Side-chain edits in a minibinder against a DUF192 protein

The target was a DUF192 domain-containing protein from Alcanivoracaceae.

Target sequence: MRVRVDDRPTLICAEAARHYRRRLVGLIGRARLAPDQALWIPHCRSIHMFFMRFAIDAVFLDAHGRVLRVHAGLKPWRTATVWRARSVLELAVGTAADLGIKENSHVQIVADSNADRAAQRLRL

Starting minibinder sequence: NEEEAAAMIMFALAENQKTIKEAIEFAETNKAFEKYKIEPKEIKKGLLLRFESKKSVLYFLIKADEEGEEIEVERLTKEEYEKLQ

Here is the predicted structure of the unmutated complex.
Amino acid sequence: MRVRVDDRPTLICAEAARHYRRRLVGLIGRARLAPDQALWIPHCRSIHMFFMRFAIDAVFLDAHGRVLRVHAGLKPWRTATVWRARSVLELAVGTAADLGIKENSHVQIVADSNADRAAQRLRL
Amino acid sequence: NEEEAAAMIMFALAENQKTIKEAIEFAETNKAFEKYKIEPKEIKKGLLLRFESKKSVLYFLIKADEEGEEIEVERLTKEEYEKLQ
């Protein structure tokens, strides 16, 4: 899947974390997140940085892909819960700023193939 | 171990507490925390919590916005806790 910001394409490839374990622990076991990689966690309003060894950028989205909060450089041993959030996008540190992602930006996560239909909507 | 205890405490503190007042009440009444002597202290940045057991002392900072839209929990070192106190 690819990330789009305010209808602009990016080079960021997102992996969806649909399994319960990935939703709770995020990126446990990784040494780092590559600059062009993201983890998208649908149906999620909280991030828990337990046992993490690196910081990330955490972007909290509503049901329509609107950015509610950006936690840039969220360090290990922190949590954040945004009660209105419906998904979380996890990025390498600095990526949110590089992409111009801020509160009220629109973030879309689109499939790599059949992009016309997928590009129109963020799926939950 | 100490890391697993910290994660359990932080997960529980982040759950369903939207205000500083709710977080204090939860910390003081939660049976899962019975083995800890808990010292809450409100500061301008939020709520400091000191959890003392026979094995260790754990320190946390809780921030909640006034609108109830976000809560954050941070584990602190002893030095960080003492600087904020």
């Amino acid at each position: 899947m690819r990330v789009r910001v305010d209808d602009r394409p990016t080079l960021i490839c997102a992996e969806a974390a649909r399994h319960y374990r990935r939703r709770l622990v995020g990126l446990i076991g990784r040494a780092r997140l590559a600059p062009d990689q993201a983890l998208w966690i649908p149906h999620c309003r909280s991030i828990h940085m337990f046992f993490m060894r690196f910081a990330i950028d955490a972007v909290f989205l509503d049901a329509h892909g609107r950015v509610l909060r950006v936690h840039a450089g969220l360090k290990p041993w922190r949590t954040a819960t945004v009660w209105r959030a419906r998904s979380v996008l996890e990025l390498a540190v600095g990526t949110a700023a590089d992409l111009g992602i801020k509160e009220n930006s629109h973030v879309q996560i689109v499939a790599d193939s059949n992009a016309d239909r997928a590009a129109q909507r963020l799926r939950l | 171990n100490e890391e697993e205890a910290a994660a359990m405490i932080m997960f529980a503190l982040a759950e369903n507490q939207k205000t500083i007042k709710e977080a204090i009440e939860f910390a003081e009444t939660n049976k899962a925390f019975e083995k800890y002597k808990i010292e809450p202290k409100e500061i301008k940045k939020g709520l400091l919590l000191r959890f003392e057991s026979k094995k260790s002392v754990l320190y946390f900072l809780i921030k909640a916005d006034e609108e109830g839209e976000e809560i954050e929990v941070e584990r602190l070192t002893k030095e960080e806790y003492e600087k904020l106190q």

All structures and binding changes were computed predictions, not laboratory measurements.

1. For the F11->M, I71->N variant, the predicted strength of binding grew. In the binder's first helix, methionine kept phenylalanine's packing against target H48 and F50. In its fourth strand, asparagine preserved the backbone pairing with target T81 and added a hydrogen bond to it, as a polar amide can, but gave up isoleucine's packing on W83. Elsewhere, binder D65 lost its salt bridge to target R69, and binder E70 lost its packing on R69 and hydrogen bond to H71. Neither edit could be credited alone, and both entered the working design.

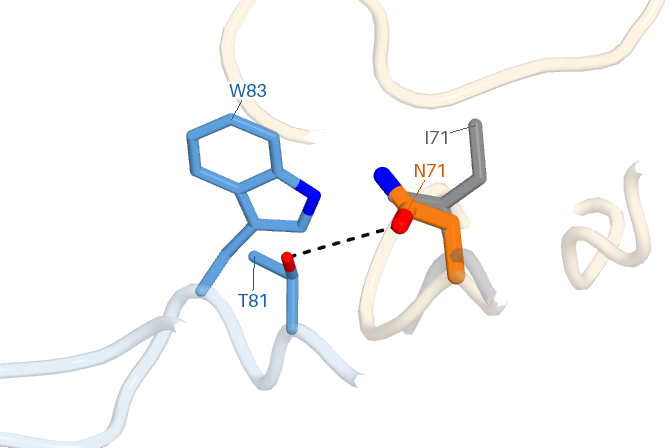
I71->N beside target T81 and W83, with the old side chain gray, the new one orange and target residues blue. In every panel, a dashed line is a polar contact in that particular model; the description keeps to bonds found in a majority of the models.

2. E4->D with R75->S was predicted to be highly detrimental to binding, relative to the working design. Binder E4, in the first helix, had only grazed target F51, whereas R75, in the fourth strand, had paired with the backbone of target W77 and packed against that residue. The variant could not be placed reliably. Serine is too short to offer arginine's packing surface, which may explain the loss.

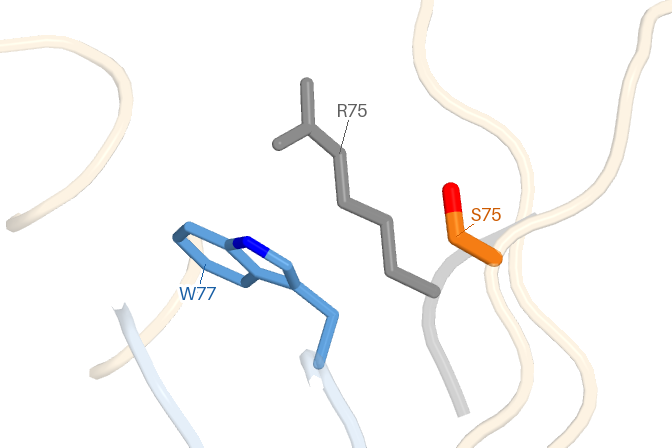
R75->S near target W77, overlaid on the earlier design's pose.

3. The A7->I, A14->S variant was assessed, and the computed verdict was strongly detrimental. Both alanines lay in the binder's first helix, A7 against target F50, F51 and W77, and A14 against target T79, with a backbone hydrogen bond to T81. No dependable complex emerged. Branched isoleucine may have crowded the aromatic cluster, or serine's hydroxyl may have suited a close packing site poorly.

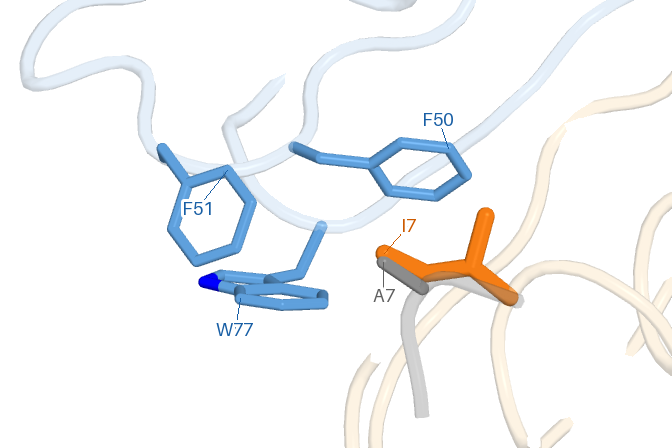
A7->I among target F50, F51 and W77, superimposed on the earlier pose.

4. K18->M with N71->Y was very unfavorable for predicted binding. The binder's loop lysine had rested on target W83, and its N71 had hydrogen-bonded to target T81. The new contacts were uncertain, but tyrosine replaced a compact amide with a large ring that might not fit beside the paired strands. Removing lysine's charge could also have mattered.

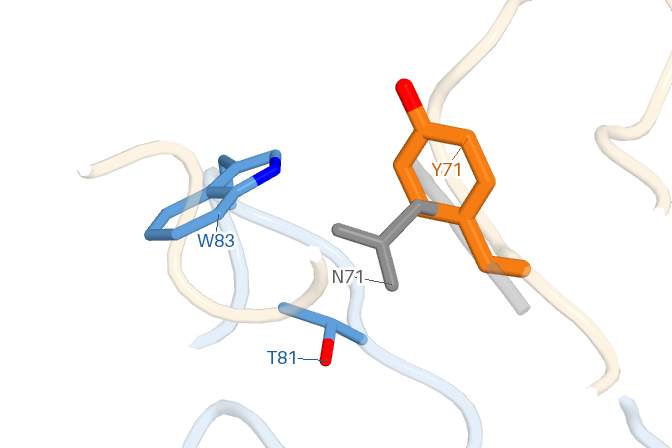
N71->Y with target T81 and W83, laid onto the earlier pose.

5. For the A7->L, R75->L variant, modelled binding strength shrank sharply. Both original binder residues had touched target W77, one from the helix and one from the strand, and A7 had also met F50 and F51. The variant had no trustworthy placement. Although leucine generally suits aromatic neighbors, a second setback involving a larger residue at position 7 suggested that space there was limited. Both setbacks, however, included another edit.

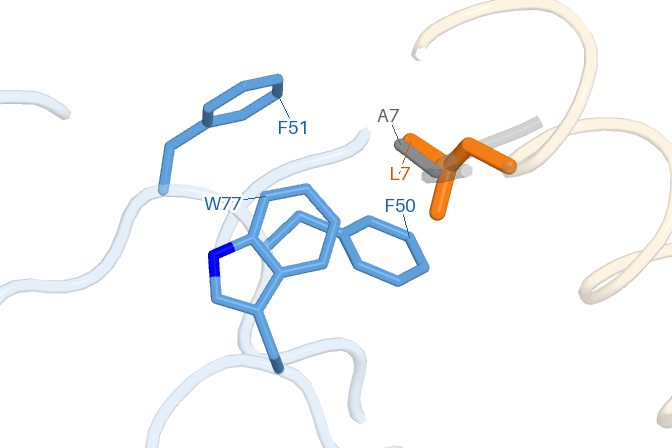
A7->L against target F50, F51 and W77, overlaid on the earlier pose.

6. E15->D was expected, relative to the working design, to be severely detrimental to binding. From the binder's first helix, glutamate had hydrogen-bonded to target H48 and packed against it. With aspartate, the binder found no convincing position. Because this lone edit kept the charge and removed just one methylene group, the likely requirement was reach: a carboxylate held far enough out to meet the histidine.

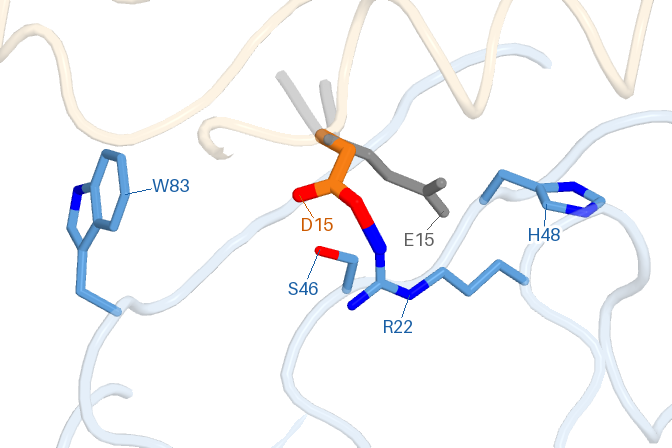
E15->D with target R22, S46, H48 and W83.

7. Assessment of the A7->E, Q17->W variant returned a prediction of much weaker binding. Binder A7 had nestled among target F50, F51 and W77, while Q17, in a binder loop, had only brushed target W83. The new arrangement was unresolved. Glutamate would bring both bulk and charge into a nonpolar site, consistent with a need for alanine's small methyl group, though the large tryptophan may have contributed.

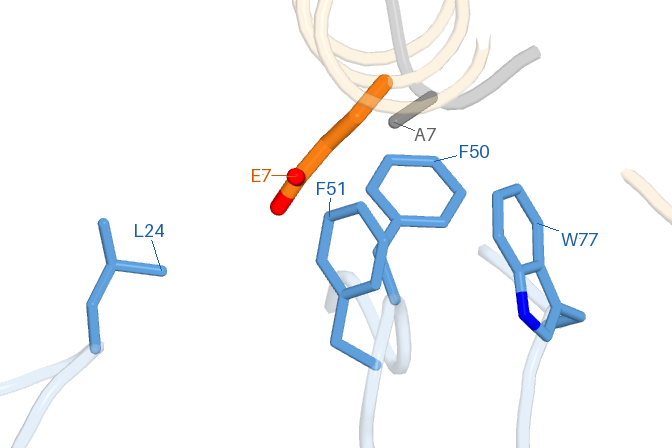
A7->E with target L24, F50, F51 and W77.

8. E15->A with K18->E was computed to be highly unfavorable for binding. Alanine removed the carboxylate with which binder E15 had engaged target H48, and glutamate reversed the charge of the binder residue lying on target W83. No reliable contacts could be read from the variant. Aromatic faces generally accommodate cations better than anions, so either edit offered a plausible cause.

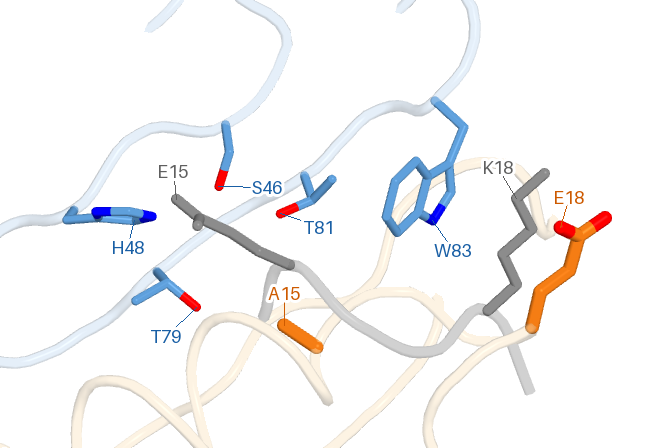
E15->A and K18->E with target S46, H48, T79, T81 and W83, superimposed on the earlier pose.

9. For the E3->M, M11->L variant, the expected strength of binding fell steeply. In the binder's first helix, E3 had packed against target F51 and W77, and M11 against target H48 and F50. The variant's binding geometry was uncertain. Leucine's forked side chain may have fitted less well than flexible methionine or the original flat phenylalanine, but the loss of the acid at position 3 was an equally open explanation.

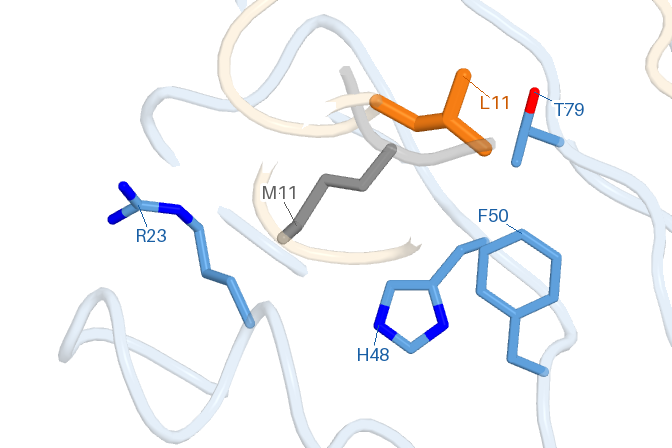
M11->L with target R23, H48, F50 and T79.

10. E3->F with E74->D was predicted to harm binding greatly, compared with the working design. Binder E74, in the fourth strand, had lain against target R78 and formed a salt bridge with it. With no credible complex to inspect, the reasons remained inferences. Shorter aspartate might have strained that ion pair, while phenylalanine might have been too bulky for the place binder E3 had occupied beside target F51 and W77.

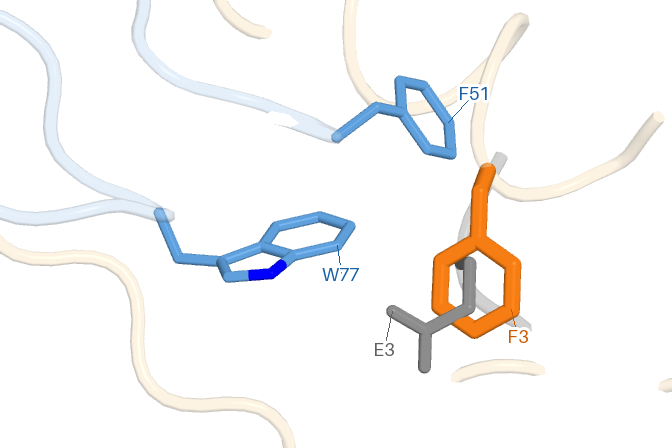
E3->F beside target F51 and W77.

11. The Q17->P variant was evaluated, and the predicted effect was beneficial. This binder loop position made only glancing contact with target W83 before and after, so contacts did not explain the gain. Proline restricts backbone rotation and may have steadied the loop next to binder K18. The edit was carried into the working design.

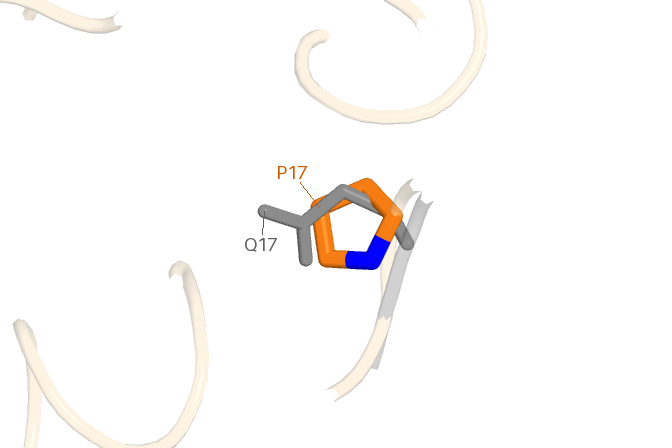
Q17->P, with no target residue near enough to be drawn.

12. K18->S with R75->Y was strongly unfavorable for modelled binding. The binder's two long, positively charged side chains had each lain against a target tryptophan, K18 on W83 and R75 on W77. Their replacements left the binder's position in doubt. Every substitution tried at either site had removed the positive charge and accompanied a large loss, suggesting a preference for cations beside these rings, although none was tested alone.

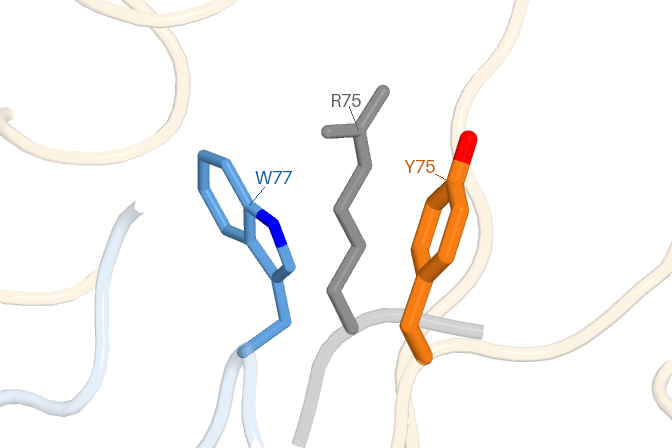
R75->Y near target W77, laid onto the earlier pose.

13. For the E4->L, M11->H variant, computed binding strength dropped far below that of the working design. Binder E4 had scarcely reached target F51, whereas M11 had been seated against target H48 and F50. The variant gave no dependable interface. A polar imidazole may be a poor substitute for nonpolar methionine or phenylalanine in that seat, though an effect from position 4 could not be excluded.

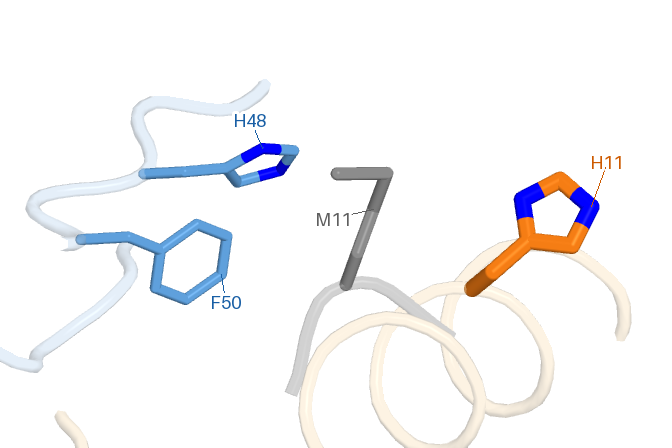
M11->H beside target H48 and F50, overlaid on the earlier pose.

14. E3->M with N71->H was expected to be very detrimental to binding, relative to the working design. The edits replaced the binder's acid beside target F51 and W77 and its amide at target T81, and the resulting contacts could not be established. Histidine can form hydrogen bonds but, like tyrosine, it placed a ring where isoleucine and asparagine had been accommodated. E3->M had also appeared in another poorly ranked variant, so either edit could have been responsible.

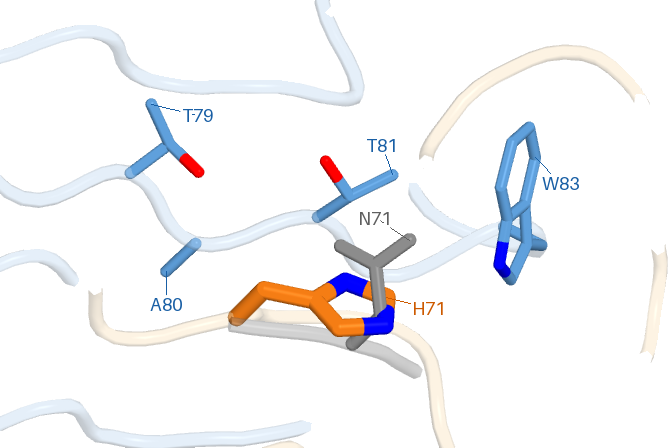
N71->H with target T79, A80, T81 and W83, superimposed on the earlier pose.

15. On evaluation of the E15->S, E70->D variant, the modelled verdict was a large loss of binding. At binder position 15, serine lost glutamate's hydrogen bond and packing with target H48 and merely skimmed W83. In the fourth strand, D70 kept the salt bridge to target R69 and the packing on V82, but lacked the R69 packing and H71 hydrogen bond that E70 showed in the working design. Both shorter side chains thus shed contacts, and the change at H48 supported the argument for reach drawn from E15->D.

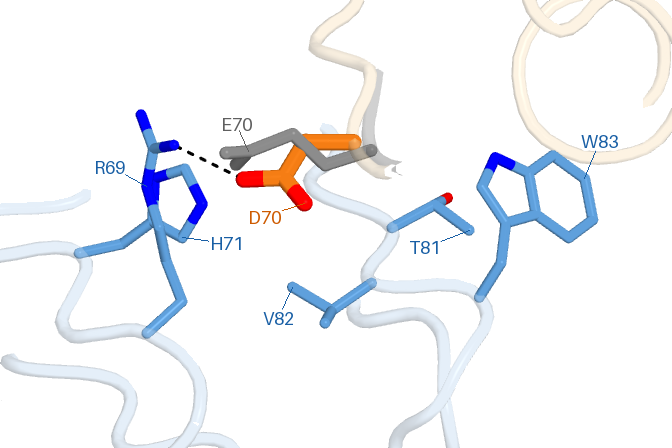
E70->D with target R69, H71, T81, V82 and W83.

16. E3->D with I62->F was favorable for predicted binding. At binder position 3, aspartate retained glutamate's negative charge and its packing against target F51 and W77. Position 62, in the binder's third strand, had no persistent target contact with either side chain. The contacts therefore left the gain unexplained. Aspartate may have suited the start of the helix, or phenylalanine may have improved the binder's own packing. Both edits were kept.

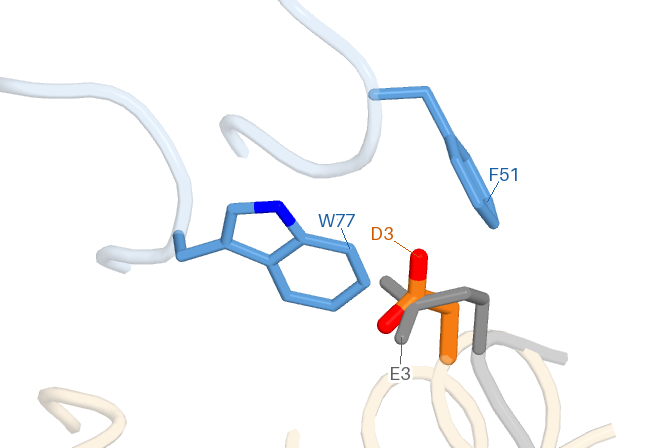
E3->D beside target F51 and W77.

Variant 16 was the best design overall, combining E3->D, F11->M, Q17->P, I62->F and I71->N. It ranked far above the starting design in predicted binding, and its interface was modelled with confidence.

Final sequence: NEDEAAAMIMMALAENPKTIKEAIEFAETNKAFEKYKIEPKEIKKGLLLRFESKKSVLYFLFKADEEGEENEVERLTKEEYEKLQ

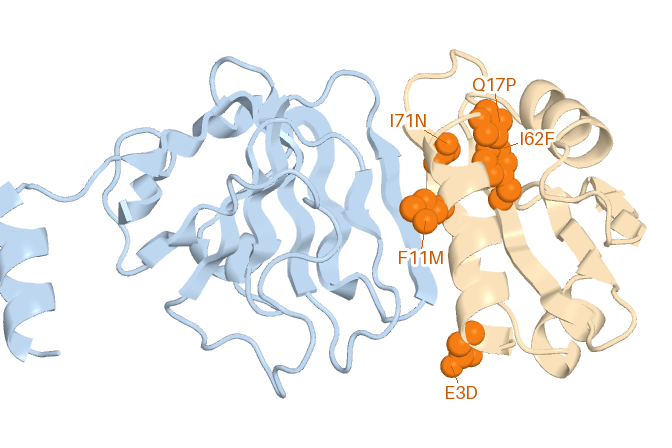
The final complex, with the target pale blue, the binder pale orange and side chains that differ from the start as orange spheres.

The predictions favored a binder that paired a strand with the target's backbone and laid a helix over its aromatic patch. Binder positions 69, 71, 73 and 75 paired with target W83, T81, T79 and W77, respectively. Along this stretch, the preferred side chains were a compact amide at 71, glutamates at 70 and 74 for target R69 and R78, and arginine at 75. On the helix, they were an acid at 3, small alanines at 7 and 14, nonpolar methionines at 10 (never varied) and 11, and a glutamate at 15 long enough to reach target H48. In the following loop, the predictions favored proline at 17 and lysine at 18.

The clearest change to avoid was shortening binder E15. Paired edits also argued, less directly, against enlarging A7, placing rings at 71, putting leucine or histidine at 11, making position 3 hydrophobic, shortening E70 or E74, and removing the long cations beside the target's tryptophans.